User: The target is a RidA family protein from Actinomycetes: MTDKHETTTETEHETAGIDRINPEGLHATPGYHHITVVEAGRTAYLSGQCPLDLSGEVVGKGDLDAQIDQVAANALTALNAVGAGPEHVVRSLIHVVSSDEKVLARAWDRLNESVIASAFSTASTLIGVAQLGYPGQLVEVDLTAALPR

The starting design is a 70-residue minibinder: SLSRMEGLSPAELERLERRYRRYYKWFLEALERAGAKTPEEIAKVARSFMDMMVMSAEEFRDMMEFNAQQ

Predicted complex (target, then binder):
């Protein structure tokens, strides 16, 4: 008999009240899940996190990896400010300034290695865009978190 | 062949190894999801996986060789 407590606790889905599901009939996914189901509770909607430092300057112009690292750090700071961590993220949108699928794959790879890597096990969208709002900005990550009870 | 790995700095090598372990885990999940058992079925999943991850055939073989040695 499989231990139901391990399946319903955090060993497979990590966080109580959050179920991440890849149903039969949909393709295997590279780290994300097709569906995230959240129990009723408090939800934090983070603004899209940009690769800006505290002075408001874009870090690492022309350097996607440096910008991803800064975005990940900023997102972690924002999550921590409301008592959440990346494991509480239930929706992620990733915008990368590029029309090149290799650049998008690189961004996905680096985010999955970042300080917020567990945020990308949830329902996720990765898209290439023509431009983002700050001059020289190459990446923006928009997260929604279900706050711990 | 692991020739791509031989020219890397220690930091670059660590990063590539983490990528290969992560991608290998995802590949095994894709095989399981598809129920792939025959060589033909496994090859089909591998081609789809390479497309999804934007991997060349050489990179895929290097990933597989790396993980076979672990």
């Amino acid at each position: 008999m499989t231990d139901k407590h391990e399946t319903t606790t955090e060993t497979e889905h990590e966080t109580a009240g959050i179920d991440r599901i890849n149903p039969e009939g949909l393709h295997a996914t590279p780290g994300y899940h097709h569906i995230t189901v959240v129990e009723a509770g408090r939800t934090a909607y983070l603004s899209g996190q940009c690769p800006l430092d505290l002075s408001g300057e874009v870090v690492g112009k022309g350097d996607l990896d440096a910008q991803i690292d800064q975005v990940a750090a900023n997102a972690l700071t924002a999550l921590n400010a409301v008592g959440a961590g990346p494991e509480h993220v239930v929706r992620s949108l990733i915008h990368v300034v590029s029309s090149d699928e290799k650049v998008l794959a690189r961004a996905w790879d680096r985010l999955n290695e970042s300080v917020i890597a567990s945020a990308f096990s949830t329902a996720s969208t990765l898209i290439g865009v023509a431009q983002l709002g700050y001059p020289g900005q190459l990446v923006e990550v928009d997260l929604t978190a279900a706050l711990p009870r | 062949s692991l020739s791509r790995m031989e020219g890397l700095s220690p930091a670059e090598l660590e990063r590539l190894e983490r990528r290969y372990r992560r991608y290998y885990k995802w590949f095994l999940e894709a095989l399981e999801r598809a129920g792939a058992k025959t060589p033909e079925e496994i090859a089909k999943v591998a081609r789809s996986f390479m497309d999804m991850m934007v991997m060349s055939a050489e990179e895929f073989r290097d990933m597989m060789e790396f993980n076979a040695q672990q």

How does it sit?

Model: Every structure and binding effect here is computed, not measured. The binder's first helix supplies most contacts. Its Arg15, Arg18, Arg19, Arg22 and Tyr23 face a target helix bearing acidic Asp109 and Glu113. Its Trp26 rests against target Pro30, Gly31, Trp108 and Asn112, and its Arg33 reaches the target loop from Asn22 to Ala28. Binder Met52 and Met53, in the second helix, touch target Pro30, while Val54, in the following loop, meets target Glu101, Lys102 and Ala105.

User: Taking that as the template, how do the binder swaps Ala11→Glu, Glu29→Tyr and Arg61→Glu fare?

Model: They are predicted to fare better. First-helix Glu29 only grazes target Ala28 and Thr29, whereas tyrosine lies against Ala28 and hydrogen-bonds to target Asn22. Its hydroxyl-tipped ring plausibly helps, though the other swaps, which make no lasting contact, may contribute. This design becomes the template.

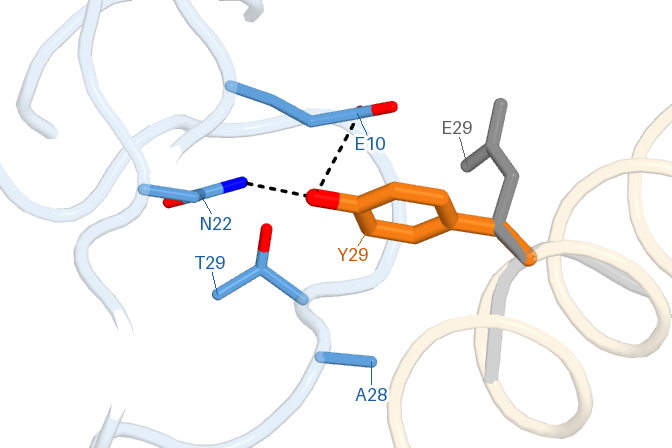
Glu29→Tyr near target Asn22 and Ala28, with the old side chain gray, the new orange and target residues blue. Here and below, any dashes link polar atoms that lie close in one sampled model; only those that persist from model to model count as bonds in the text.

User: Do Arg22→Ile, Tyr23→His and Arg33→Lys improve or worsen binding?

Model: They worsen predicted binding greatly. In the template, Arg22 and Tyr23 bond to target Asp109, and Arg33 to the backbone of target Pro23. The design has no reliable placement, so its new contacts are unknown and no single swap can be blamed.

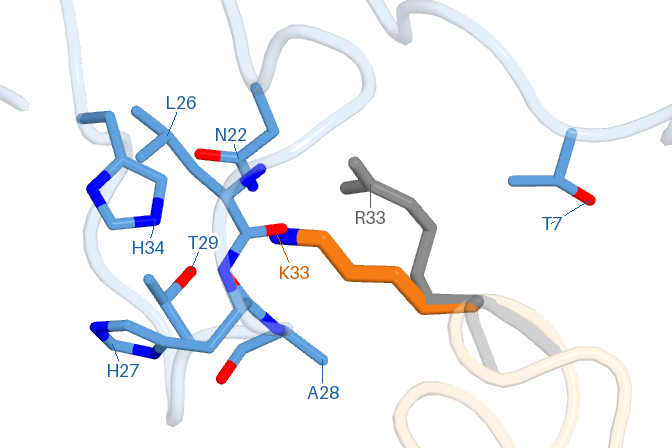
Arg33→Lys near target Asn22, Leu26 and Ala28.

User: Do Arg19→Lys, Tyr29→Glu, Arg33→Lys and Val54→Gly favour binding?

Model: They strongly disfavour it in the prediction, leaving the pose uncertain. Glutamate removes the ring lying on target Ala28, and glycine removes the side chain against target Ala105, so lost packing may contribute.

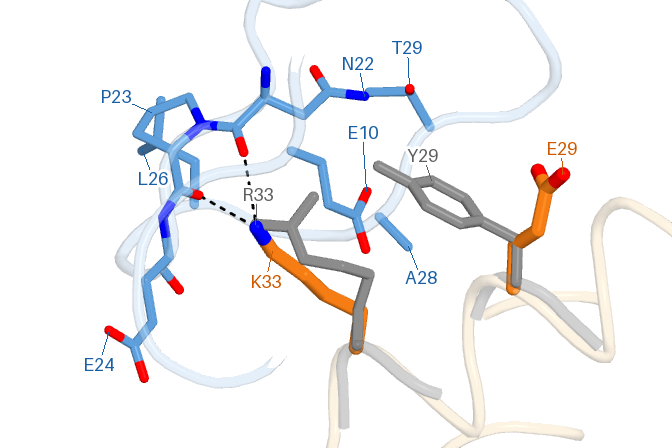
Arg33→Lys and Tyr29→Glu near target Asn22, Pro23 and Ala28.

User: How do Tyr29→His, Met53→Lys and Val54→Leu fare?

Model: Far worse, as modelled, with no dependable pose. Histidine may be too short to reach target Asn22, and lysine puts a charge where methionine meets the nonpolar ring of target Pro30.

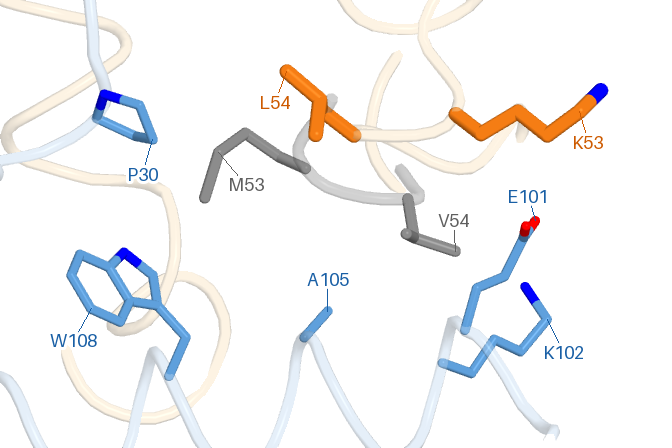
Val54→Leu and Met53→Lys near target Pro30, Lys102 and Ala105.

User: Do Tyr29→Glu, Arg33→Lys, Ser48→Arg and Phe66→Leu improve things?

Model: They worsen predicted binding. Ser48 and Phe66, in the second and third helices, have no lasting target contact. The other swaps alter both residues holding target Asn22 and Ala28, a possible cause, though the new placement is unclear.

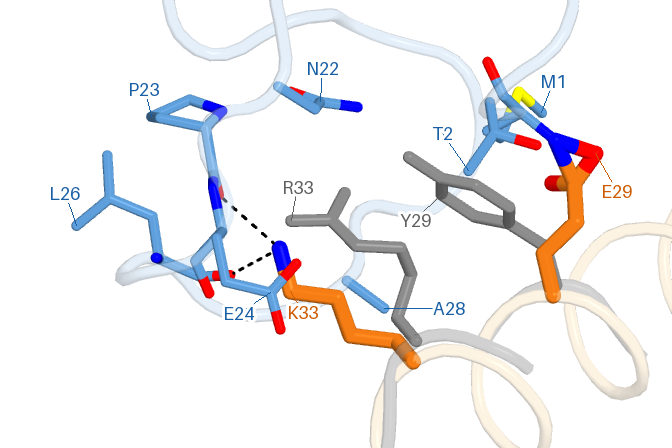
Arg33→Lys and Tyr29→Glu beside target Asn22, Pro23 and Ala28.

User: Is binding favoured by Arg15→Phe, Arg19→Tyr and Glu32→Asn?

Model: It is predicted to be heavily disfavoured, and no pose is convincing. Asparagine removes a negative charge near target Glu10, but the rings replace Arg15, salt-bridged to target Glu113, and Arg19, resting on target Asp109. This acidic patch probably prefers positive partners.

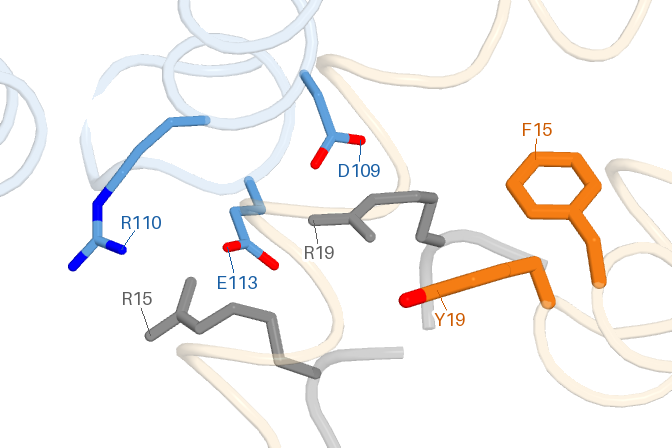
Arg15→Phe and Arg19→Tyr near target Asp109, Arg110 and Glu113.

User: How about Arg19→Gln, Arg22→Phe, Arg33→Lys and Val54→Ile?

Model: That design is expected to fare much worse. Both arginines beside target Asp109 become neutral, giving up Arg22's salt bridge, but without a trustworthy pose the cause stays open.

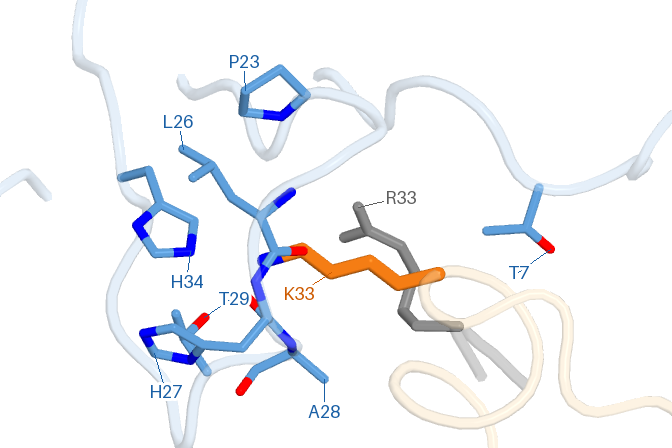
Arg33→Lys near target Pro23, Leu26 and Ala28.

User: Do Arg15→Lys, Arg18→Phe, Arg33→Tyr and Lys37→Arg help or hurt?

Model: They hurt predicted binding badly, and the placement is unresolved. Phenylalanine cannot keep Arg18's salt bridge to target Glu113, and rigid tyrosine may not reach the backbone of target Pro23. Loop residue Lys37 has no steady contact to lose.

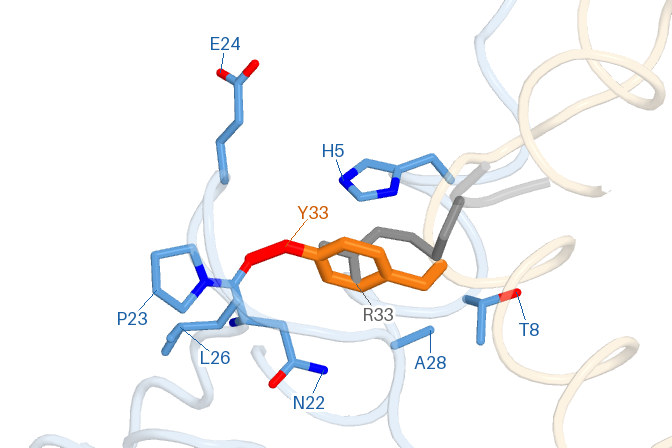
Arg33→Tyr near target Asn22, Pro23 and Ala28.

User: Do Arg22→Leu, Glu32→Arg, Arg33→Ile and Val54→Tyr favour binding?

Model: The prediction is strongly unfavourable, with no settled pose. Leucine and isoleucine side chains cannot make the arginines' hydrogen bonds to target Asp109 and Pro23, and tyrosine adds bulk beside target Ala105.

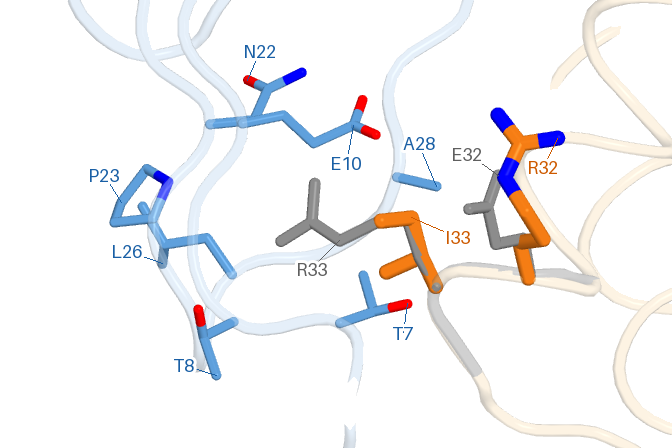
Arg33→Ile and Glu32→Arg near target Glu10, Asn22 and Pro23.

User: How do Tyr23→His, Arg33→Lys and Ala57→Glu fare?

Model: They are predicted to fare better. His23 keeps the hydrogen bond to target Asp109. Lys33 bonds to the backbone of target Glu24 and Leu26 as well as Pro23, suggesting that its amine suits this loop's carbonyls. Third-helix Glu57 makes no lasting contact. Binder Arg19 and Arg22 gain salt bridges to target Glu113, while Arg18 loses its own. No swap earns sole credit, and all three enter the template.

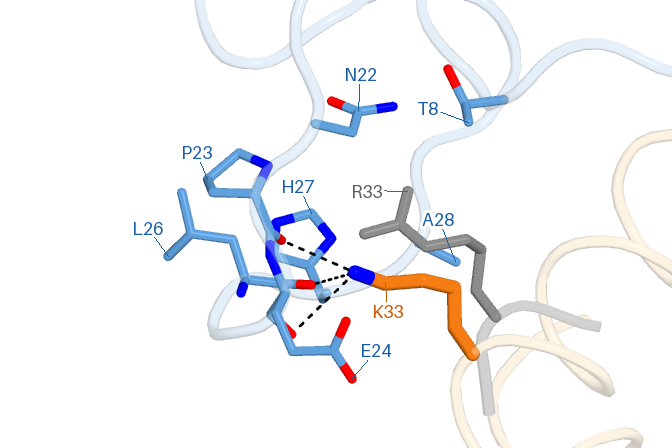
Arg33→Lys near target Pro23, Glu24 and Leu26.

User: Do Arg22→Lys, Lys33→Leu and Met52→Phe improve on that?

Model: They worsen modelled binding sharply, leaving no reliable pose. Leucine lacks the amine that binds the target loop's backbone, and phenylalanine is less pliable than methionine against target Pro30.

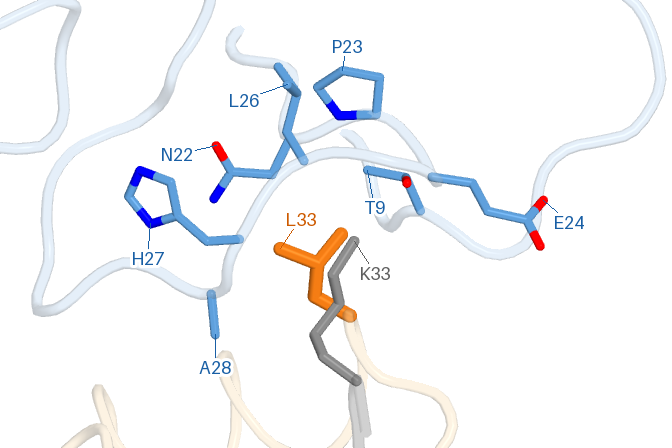
Lys33→Leu near target Pro23, Glu24 and Leu26.

User: Are Arg19→Met, Arg22→Lys, Tyr29→Arg and Ala30→Gly favourable?

Model: They are computed to be very unfavourable, with the placement in doubt. Methionine forfeits Arg19's salt bridge to target Glu113, arginine replaces the ring on target Ala28, and glycine may loosen the first helix.

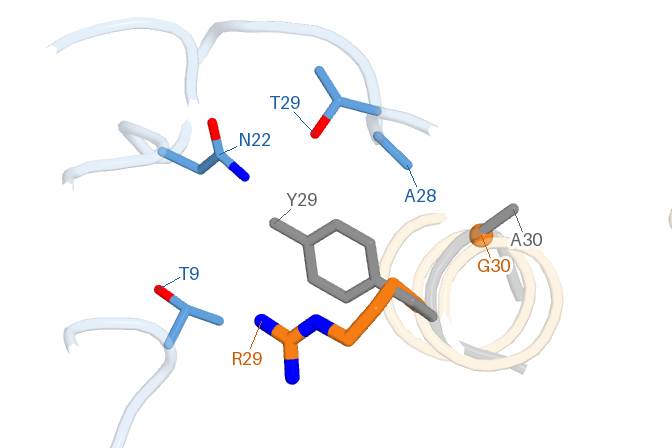
Tyr29→Arg and Ala30→Gly near target Asn22, Ala28 and Thr29.

User: How do Arg19→Lys, Trp26→Asn and Ala30→Leu compare?

Model: They fare far worse in the prediction, with no firm pose. Small, polar asparagine probably cannot cover tryptophan's footprint from target Pro30 to Trp108, and leucine may crowd target Ala28, which alanine only brushes.

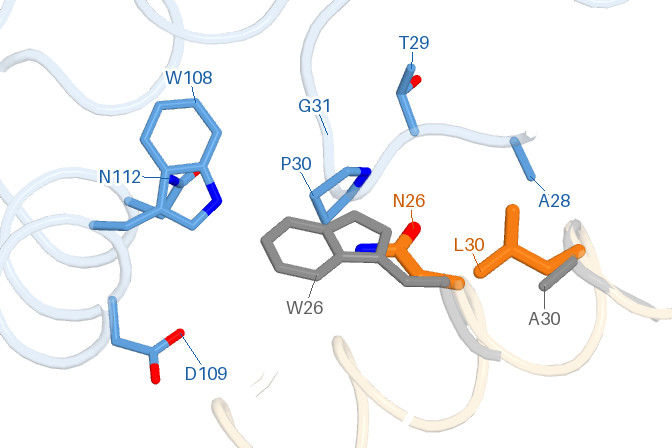
Trp26→Asn and Ala30→Leu near target Ala28, Pro30 and Trp108.

User: Do Arg19→Lys, His23→Asn and Met52→Trp improve or worsen binding?

Model: They worsen it greatly, as predicted here. Lys19 forms a salt bridge with target Asp109 instead of Glu113, Asn23 loses histidine's hydrogen bond to Asp109, and Trp52 rests on target Ala28 instead of Pro30. Keeping the positive charge apparently does not make up for these shifts.

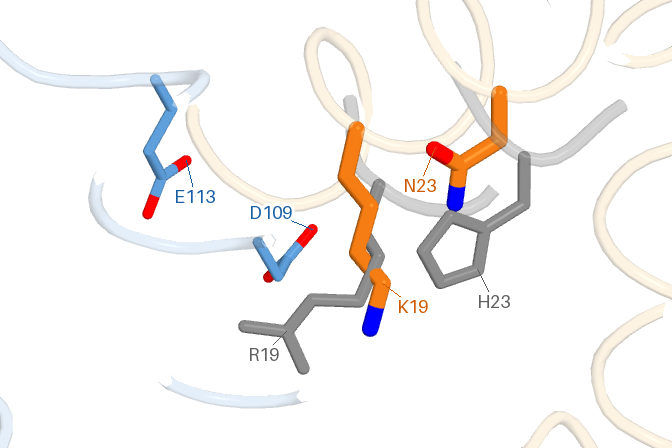
Arg19→Lys and His23→Asn near target Asp109 and Glu113.

User: Do Arg15→Glu, Trp26→Met and Tyr29→Asn favour binding?

Model: They are expected to disfavour it heavily, and the pose is uncertain. Glutamate could repel target Glu113, Arg15's partner, while the other swaps remove both rings lying along the target's Ala28 to Gly31 stretch.

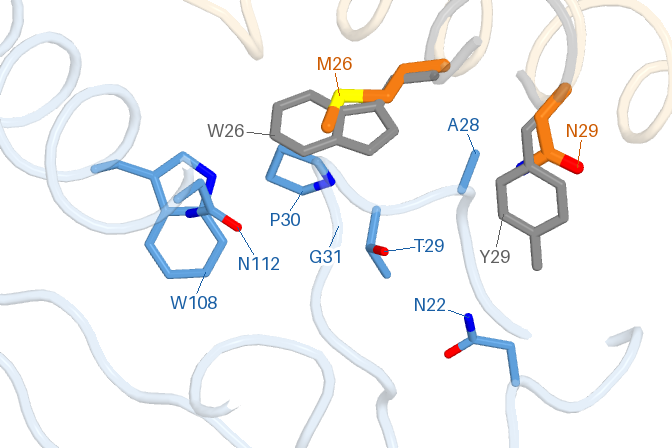
Trp26→Met and Tyr29→Asn near target Asn22, Pro30 and Trp108.

User: How do Arg19→Lys, Ala30→Tyr and Met52→Val fare?

Model: Much worse, by prediction, without a credible placement. Valine may fall short of target Pro30, and tyrosine may be too bulky beside target Ala28.

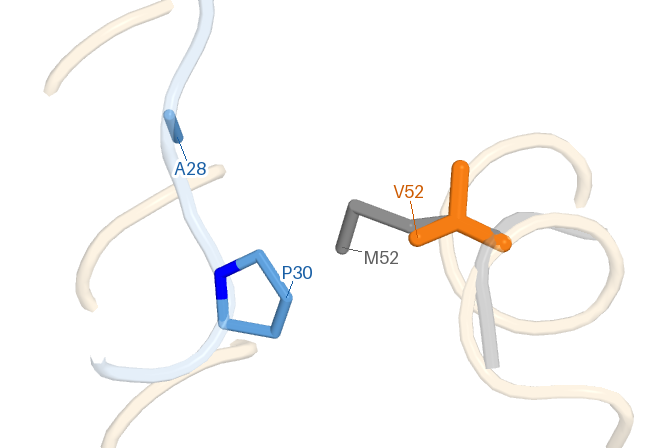
Met52→Val near target Ala28 and Pro30.

User: Do Arg22→Lys, Ala30→Leu and Lys33→Ser help?

Model: They greatly worsen predicted binding, and no clear pose emerges. Serine is probably too short for lysine's bonds to the target loop, and leucine adds bulk close by.

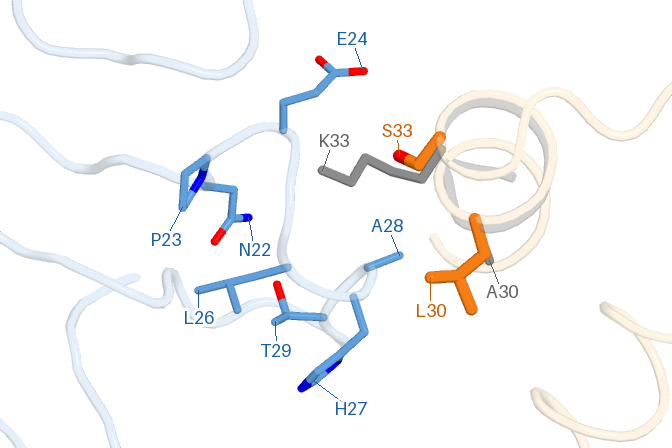
Lys33→Ser and Ala30→Leu near target Pro23, Leu26 and Ala28.

User: Do Arg22→Lys, Met53→Phe and Val54→Tyr favour binding?

Model: They disfavour it in the model. Phe53 keeps target Pro30 and also reaches Trp108 and Asp109, while Tyr54 adds a hydrogen bond to target Glu101. Lys22 still touches target Asn112 but loses the salt bridges to Asp109 and Glu113. The added contacts bring no net gain, though which swap is responsible is unclear.

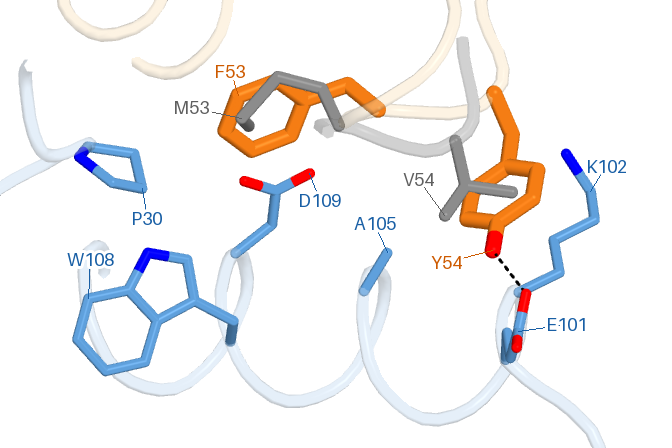
Val54→Tyr and Met53→Phe near target Pro30, Glu101 and Trp108.

User: How do Leu13→Ala, Glu17→Lys, Arg22→Ile and Met50→Arg fare?

Model: They are predicted to fare better. Ile22 gives up arginine's salt bridges and only skims target Asn112 and Glu113, while binder Arg18 gains a hydrogen bond to Glu113's backbone. First-helix Ala13 and Lys17 and second-helix Arg50 make no lasting contact, so the contacts do not fully explain the gain. This design becomes the template, and it includes Ile22, His23 and Lys33, a trio that did poorly earlier: context evidently matters.

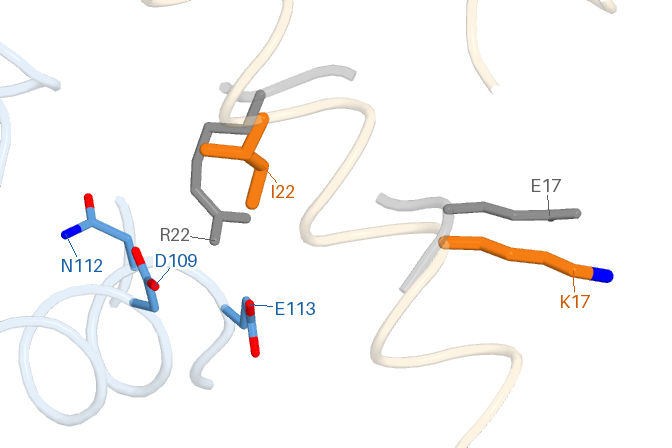
Arg22→Ile and Glu17→Lys with target Asp109, Asn112 and Glu113.

User: Which design is best overall?

Model: That last one, predicted to bind far better than the start, with a confidently modelled interface: SLSRMEGLSPEEAERLKRRYRIHYKWFLYALEKAGAKTPEEIAKVARSFRDMMVMSEEEFEDMMEFNAQQ

It carries Ala11→Glu, Leu13→Ala, Glu17→Lys, Arg22→Ile, Tyr23→His, Glu29→Tyr, Arg33→Lys, Met50→Arg, Ala57→Glu and Arg61→Glu.

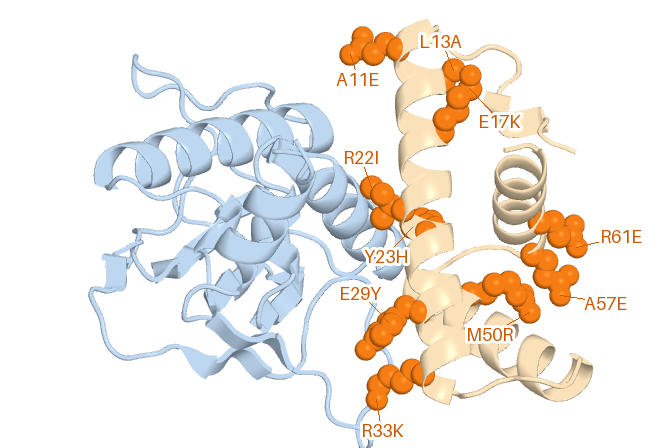
The final complex, with the target pale blue, the binder pale orange and side chains changed from the start as orange spheres.

User: So what does this target want from a binder?

Model: The predictions favour arginines at binder positions 15, 18 and 19 facing target Asp109 and Glu113, with histidine or tyrosine at 23 bonding to Asp109. Position 22 can do without a charge in the right context. Along the target loop, they favour tryptophan at 26 for broad packing, tyrosine at 29 to reach Asn22, small alanine at 30, and lysine or arginine at 33 to bind the backbone. Flexible Met52 and Met53 cover target Pro30, compact Val54 sits against target Ala105, and binder Glu59 pairs with target Lys102.

The predictions argue against replacing Arg19, even with lysine, losing the rings at 26 and 29, changing the size of residue 30, removing the charge at 33, or altering 52 to 54. Since swaps always come in groups, each of these preferences is an inference.